# Fitting a nanobody to a charged patch on SixA

How does a binder hold on to a surface crowded with charge? This site on the phosphohistidine phosphatase SixA, from Geovibrionaceae, is rich in aspartate and glutamate, with an arginine and prolines among them. Charged groups give up favorable contact with water when a partner covers them, and the interface has to repay that cost.

The target sequence is: MEKTGGKSLFNVRINQVNVMRQYFIRHAHAQERHEWEEDDMLRPLTAEGKRRMELAARRYFSMYPAPYHVVTSEAVRAMQTAEIVCGVTKGELVREPLLNPGADIACWLEAVKKLPGNTTTAFVGHEPDMTDFLSFYMAGSSMEIVLKKGSICHLENRHLVNLVQQKLLTD

The starting nanobody is: QVQLVESGGGLVQVGGSLRLSCVVSGSDFNRYDVGWYRQAPGKRREMVADIRRKGKIEYAGSVKGRFTISRDNAKKTSYLQMNNVKPEDTGVYYCRLIGASTYWGQGTQVTVSS

Here is the predicted structure of the unmutated complex.
């Protein structure tokens, strides 16, 4: 689909059918917090975390549409996860401070609303922020959701399509 | 300005108990995980216990079963209950906020005597 005019921020590729497709990805396995004394925002993925994330992304996005954008927390572990997803899917990496650790539901909503409702986007973030948001976003109330590192929650028009723990994609 | 003030340190006999507190001001405490760390002279600072903002807890193996971490979000405070202390528990204890930024307290000395 060719870009059309309009101001600046709307060079967002859109879906051919009128669907809002969203993937919510918890950053992959990072170095252990207790072994990392520097700023936690700098804590990186492990080599194994990177490998498993690439396998999971390749498998999942061979079966489901690739995101046009991968919107990520600025934490290094999240950016590295997003870079892996972008490498597999060819989506554009977008940094979003609203998703940084400690983000509340309002921050997540604001980040999600920056994109048009007919595009395909992946969001990379942190627990418990992301499942707190997802509970609100899908149900309007509290819901117990387990989303392990490197796992994917897939929504279409705010309806749950899949929640897939990374283990199911890599083992 | 975020400030973390540890208190409750001091001298304690082997096998005794001590309770440390970390009072936090200047932040939205609910958005941070809390860690307790310790540093003995000449050694690296090491994690003792961690409590996530939604309550998940981890302990270093050396203190598991003897120490208990908790948090009170209304009081913006974390506690470290130290029971059955050993000489190797001697050191400066620091609380740490972990989230979009990282903050450290100034520390409180714990000395275990026989």
């Amino acid at each position: 689909m060719e870009k059309t005019g309009g101001k600046s921020l709307f060079n967002v590729r859109i879906n051919q059918v009128n669907v809002m497709r969203q993937y919510f990805i918890r950053h992959a396995h990072a170095q252990e917090r207790h072994e990392w004394e520097e700023d936690d925002m700098l804590r990186p993925l492990t080599a194994e975390g990177k490998r498993r994330m690439e396998l999971a992304a390749r498998r999942y996005f061979s079966m489901y549409p690739a995101p046009y954008h991968v919107v990520t927390s600025e934490a290094v572990r999240a950016m590295q996860t997003a870079e892996i997803v972008c490498g597999v899917t060819k989506g554009e990496l977008v940094r979003e401070p609203l998703l940084n650790p400690g983000a509340d539901i309002a921050c997540w909503l604001e980040a999600v609303k920056k994109l048009p409702g007919n595009t395909t986007t992946a969001f990379v973030g942190h627990e418990p922020d992301m499942t707190d948001f997802l509970s609100f976003y899908m149900a309007g109330s509290s819901m117990e959701i387990v989303l392990k590192k490197g796992s994917i929650c897939h929504l279409e028009n705010r309806h749950l399509v899949n929640l897939v723990q990374q283990k199911l994609l890599t083992d | 300005q975020v400030q973390l003030v540890e208190s409750g340190g001091g001298l304690v006999q082997v096998g005794g108990s001590l309770r440390l507190s970390c009072v936090v001001s200047g932040s939205d405490f609910n958005r941070y995980d809390v860690g307790w760390y310790r540093q003995a002279p000449g050694k690296r600072r090491e994690m003792v216990a961690d409590i996530r903002r939604k309550g998940k807890i981890e302990y270093a193996g050396s203190v598991k079963g003897r120490f208990t971490i908790s948090r009170d979000n209304a009081k913006k405070t974390s506690y470290l209950q130290m029971n059955n202390v050993k000489p190797e528990d001697t050191g400066v204890y620091y609380c740490r906020l972990i989230g979009a930024s990282t903050y450290w307290g100034q520390g409180t000395q714990v000395t275990v005597s026989s």

Every structure and outcome here is computed, with a model's judgment of the interface standing in for an assay. Numbering runs sequentially along each chain, without an antibody scheme. All mutations are in the binder, and each mutant is built on and compared with the baseline, the best design so far.

## 1. What's the likely effect of Asp33Ser?

Likely a large loss in predicted binding. The binder's Asp33, in CDR1, lies against the target's Arg33 and forms a salt bridge with it. With serine, the model finds no convincing complex, probably because a short, neutral side chain cannot balance the arginine's charge.

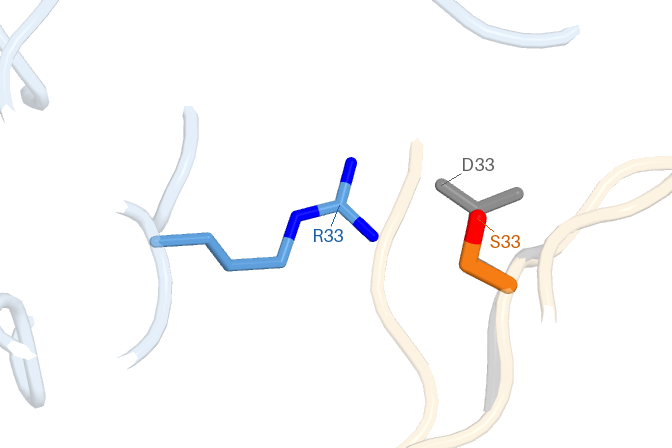
Asp33Ser overlaid on the baseline pose beside target Arg33, with the old side chain gray, the new one orange and the target blue. Here and below, any dashes link polar atoms that lie close in one sampled model; the text counts only contacts that most of the models share.

## 2. True or false: Asp50Trp changes predicted binding very little.

False; predicted binding deteriorates sharply. Asp50, in CDR2, also forms a salt bridge to the target's Arg33. Tryptophan can stack against arginine, but here it yields no reliable pose. The lost charge, the added bulk or both could be responsible.

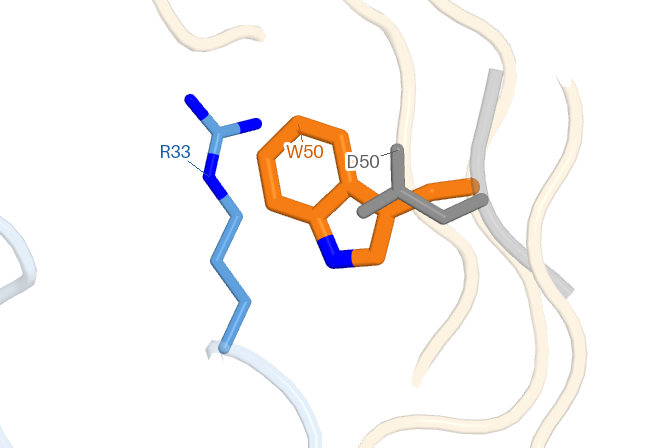
Asp50Trp with target Arg33.

## 3. Is Thr102Asp predicted to bind more weakly than the baseline, or more strongly?

More strongly, the model predicts. Thr102, in CDR3, hydrogen-bonds to the target's Asp39 and to the backbone of its Asp40. Aspartate gives up those bonds and puts a negative charge near Asp39, which would ordinarily be unfavorable. The contacts don't explain the gain, but Thr102Asp joins the baseline.

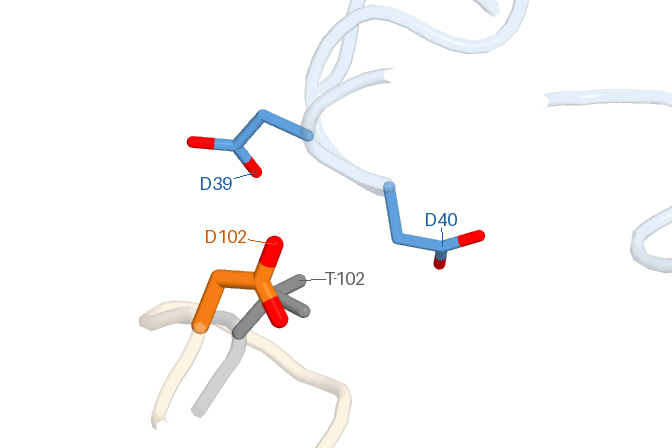
Thr102Asp with target Asp39 and Asp40.

## 4. How would modelled binding shift with Lys54Val/Gly99Trp?

It would likely weaken a great deal. In CDR2, Lys54 rests on the target's Pro128 and pairs with its Asp132, while Gly99 in CDR3 just grazes target Met41 and Pro101. The mutant removes a charge at one spot and adds a large ring at the other, and it has no dependable pose. This pair alone can't tell us which mutation matters.

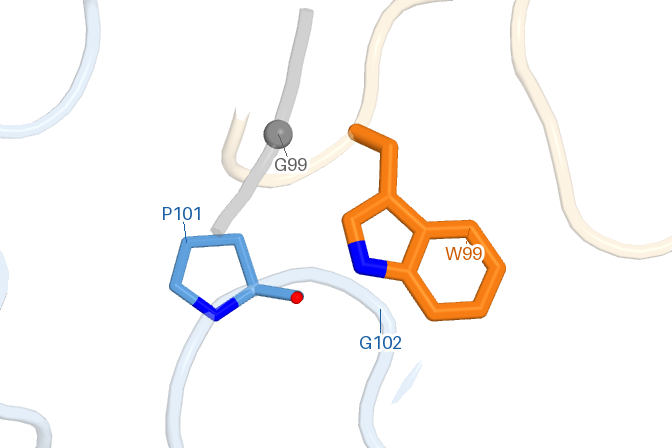
Gly99Trp with target Pro101 and Gly102.

## 5. What's the likely effect of Arg96Val?

A steep drop in predicted binding. Arg96, at the base of CDR3, hydrogen-bonds to the backbone of the target's Glu38. With valine, the complex becomes uncertain. A long, positive side chain plausibly suits this acidic loop, and valine offers neither reach nor charge.

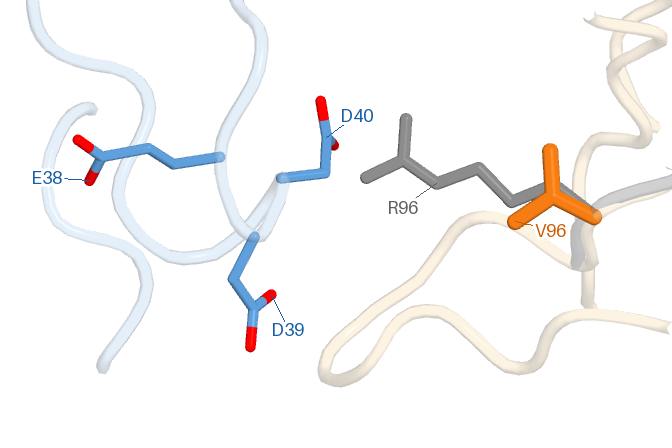
Arg96Val overlaid on the baseline pose, with target Glu38, Asp39 and Asp40.

## 6. True or false: Arg31Gly/Tyr59Arg changes modelled binding very little.

False; modelled binding is far worse. Arg31, in CDR1, leans on the target's Gly102 and makes a salt bridge to its Asp104, whereas Tyr59 in CDR2 has no lasting target contact. The mutant doesn't dock convincingly. Losing the bridge is the natural suspect, though the new arginine could also contribute.

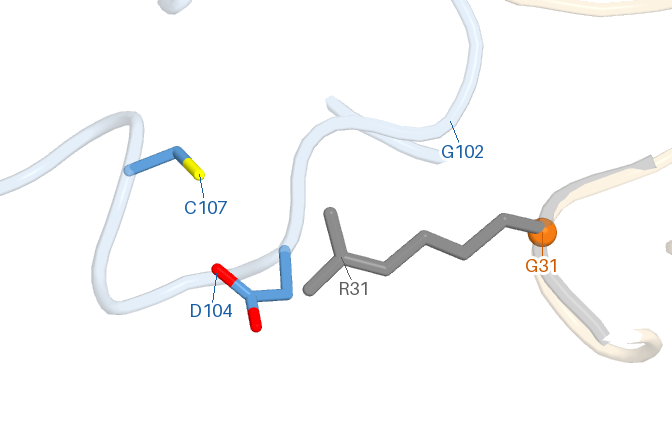
Arg31Gly overlaid on the baseline pose, with target Gly102, Asp104 and Cys107.

## 7. Is Arg53Tyr expected to bind more weakly than the baseline, or more strongly?

Much more weakly, the model predicts. Arg53, in CDR2, donates a hydrogen bond to the backbone of target Glu127 and forms a salt bridge with target Asp129. Arginine's broad, charged tip can do both jobs at once. Tyrosine's neutral ring presumably cannot, and no trustworthy pose emerges.

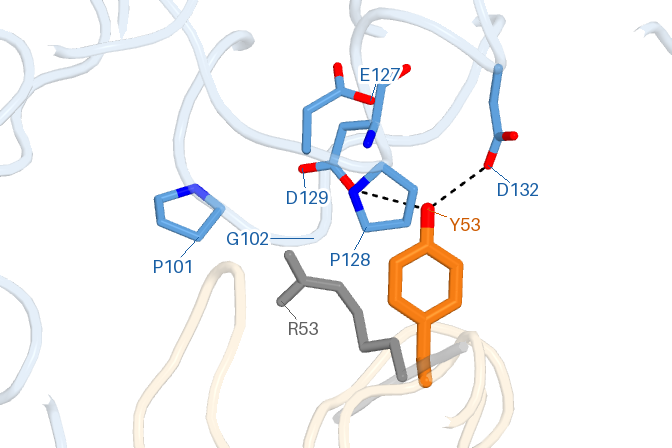
Arg53Tyr with target Pro101, Gly102, Glu127, Pro128, Asp129 and Asp132.

## 8. How would predicted binding shift with Tyr59His?

It would probably not shift. Neither ring holds a steady contact with the target, which may be why the swap is tolerated. Elsewhere, the binder's Met47 settles against target Arg33, and its Glu58 loses a hydrogen bond to target His34. The baseline keeps Tyr59.

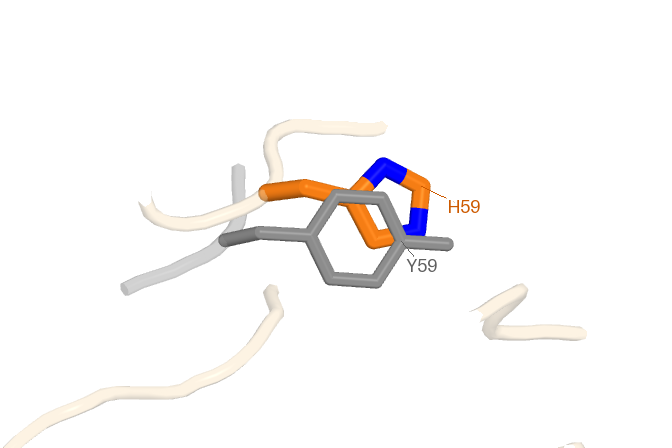
Tyr59His, with no target residue close enough to draw.

## 9. What's the likely effect of Asp102Ser?

Likely a large loss in computed binding. Serine removes the apparent repulsion between the binder's Asp102 and the target's Asp39, yet the model can no longer place the nanobody reliably. Neutral threonine supported a complex in the starting design, so charge alone is a poor explanation, and the contacts offer no better one.

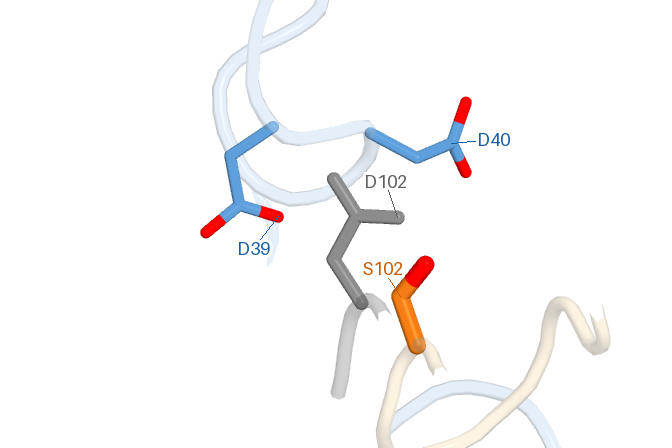
Asp102Ser with target Asp39 and Asp40.

## 10. True or false: Lys54Gly changes predicted binding very little.

False; predicted binding improves. Glycine gives up the salt bridge to target Asp132 and only brushes target Pro128, but the neighboring binder residue, Arg53, now packs against target Pro101. Perhaps the added flexibility lets that arginine seat better, outweighing the lost bridge. Lys54Gly is carried forward.

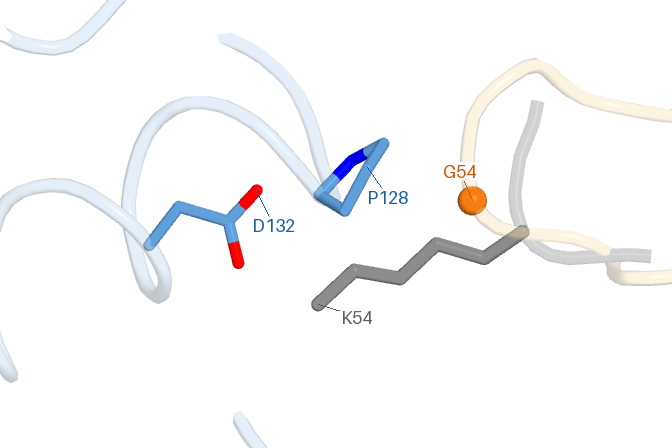
Lys54Gly with target Pro128 and Asp132.

## 11. Is Gly99Trp predicted to bind more weakly than the baseline, or more strongly?

Far more weakly, according to the prediction. Gly99 makes only glancing contact with the target's Met41 and Pro101, and tryptophan leaves no credible pose. The ring may not fit, or CDR3 may need glycine's backbone freedom. This mutation could account for mutant 4 as well, so the effect of valine at 54 remains unknown.

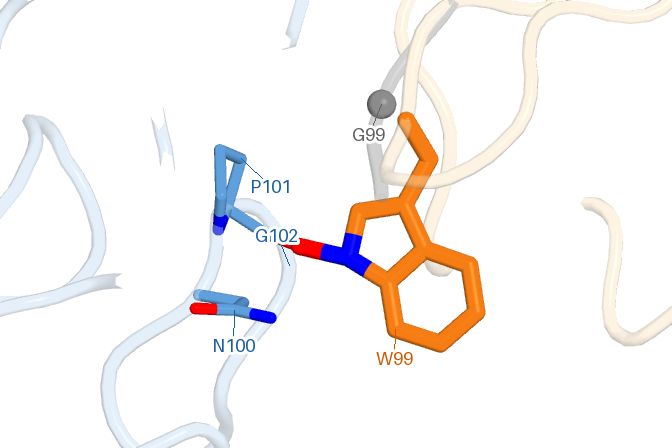
Gly99Trp with target Asn100, Pro101 and Gly102.

## 12. How would computed binding shift with Arg31Asn/Asp102Asn?

It would likely weaken severely. In the baseline, Arg31 touches target Gly102 and pairs with target Asp104, while the binder's Asp102 sits against target Asp39. Neutral amides at both positions give no convincing complex. Asparagine cannot keep the salt bridge, but position 102 is also sensitive, so either mutation could be the cause.

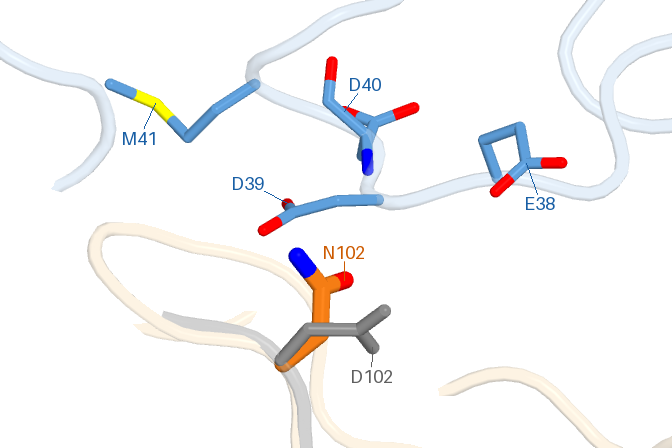
Asp102Asn overlaid on the baseline pose, with target Glu38, Asp39, Asp40 and Met41.

## 13. What's the likely effect of Asp50Asn/Arg53Lys?

A major loss in predicted binding, with no reliable pose. Asparagine keeps Asp50's shape but not the charge that pairs with target Arg33. Lysine keeps Arg53's charge but not its flat tip, and that arginine now packs against target Pro101, Gly102 and Pro128 while bonding to Glu127 and Asp129. The two effects can't be separated here.

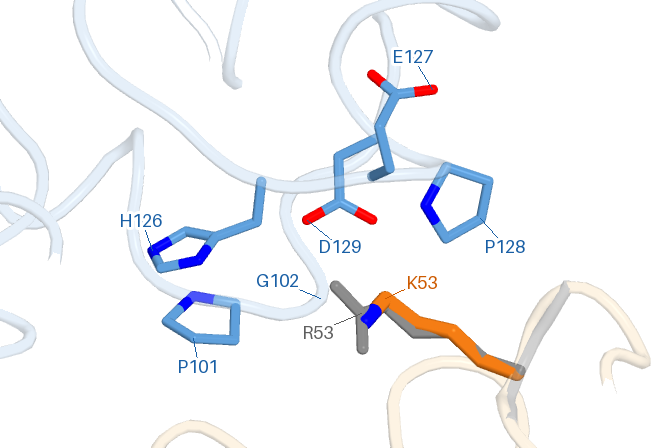
Arg53Lys overlaid on the baseline pose, with target Pro101, Gly102, His126, Glu127, Pro128 and Asp129.

## 14. True or false: Asp50His changes computed binding very little.

False; computed binding falls steeply. Histidine cannot replace the binder's salt bridge to target Arg33, and the pose becomes uncertain. Tryptophan, asparagine (in a double mutant) and histidine differ in size but all lack a negative charge, which suggests that the charge is what position 50 needs.

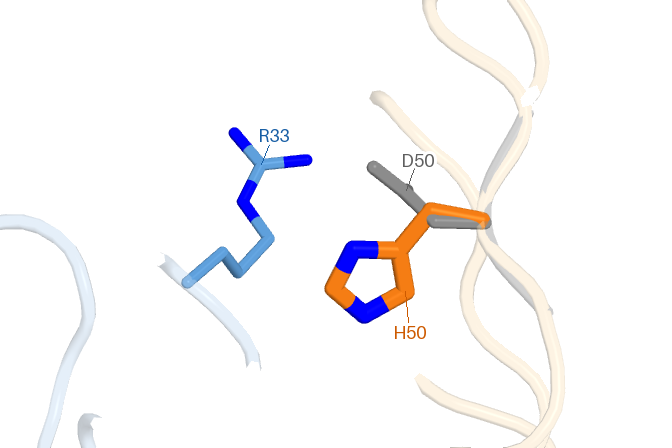
Asp50His with target Arg33.

## 15. Is Arg96Lys/Ser101His expected to bind more weakly than the baseline, or more strongly?

More strongly, the model predicts. Lys96 loses arginine's hydrogen bond to the backbone of target Glu38 and only skims that residue. The binder's position 101, also in CDR3, has no steady target contact before or after. Meanwhile, its Asp102 gains packing and a hydrogen bond with target Asp40, the bond going to the backbone.

CDR3 may have settled differently, though neither mutation can be credited alone. Set beside Arg96Val, this suggests that length and charge at 96 matter more than the hydrogen bond. Both mutations are kept.

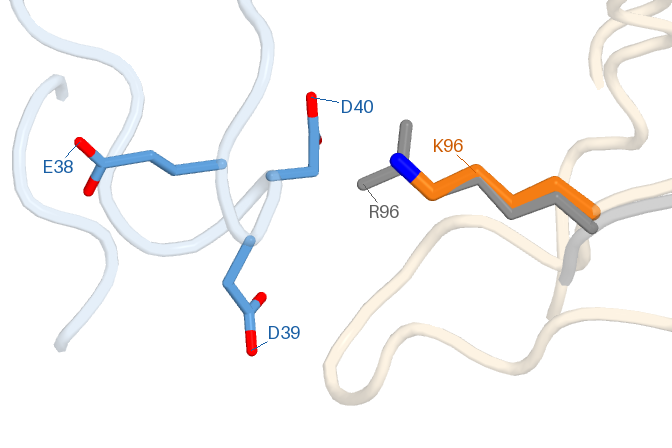
Arg96Lys with target Glu38, Asp39 and Asp40.

## The best design

Mutant 15 is the best overall, carrying Lys54Gly/Arg96Lys/Ser101His/Thr102Asp. It has a confidently modelled interface and is predicted to bind far better than the starting nanobody.

Its sequence is: QVQLVESGGGLVQVGGSLRLSCVVSGSDFNRYDVGWYRQAPGKRREMVADIRRGGKIEYAGSVKGRFTISRDNAKKTSYLQMNNVKPEDTGVYYCKLIGAHDYWGQGTQVTVSS

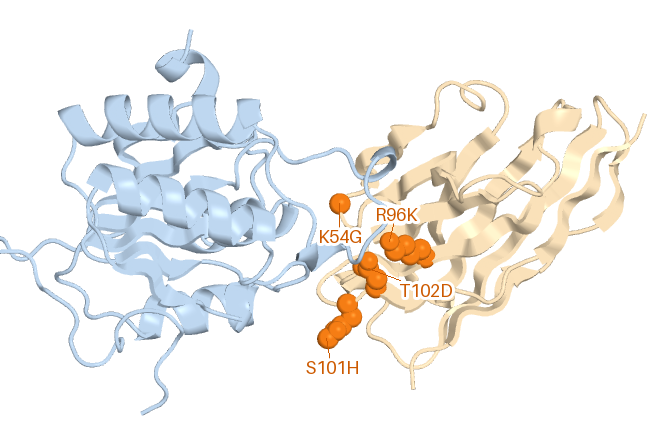
The final complex, with the target pale blue, the binder pale orange and the side chains that differ from the start as orange spheres.

## What this target wants

The predictions favor acidic side chains at binder positions 33 and 50 to hold the target's Arg33, with the binder's Met47, Arg52 and Ile98 packing around it. They also favor arginine at 53, reaching target Asp129 and the Glu127 backbone. Arg31 looks worth keeping for its bridge to target Asp104, although it was never changed alone.

Along the target's acidic loop, the model prefers a long, positive side chain at binder position 96 and aspartate at 102, despite the like charge nearby. Glycine suits positions 54 and 99, while 59 accepts tyrosine or histidine.

The predictions argue against neutralizing the acids around target Arg33, and against tyrosine at 53, valine at 96, tryptophan at 99 or serine at 102. They also caution against valuing every salt bridge equally: those to target Arg33 appear central, while the one to target Asp132 can be given up.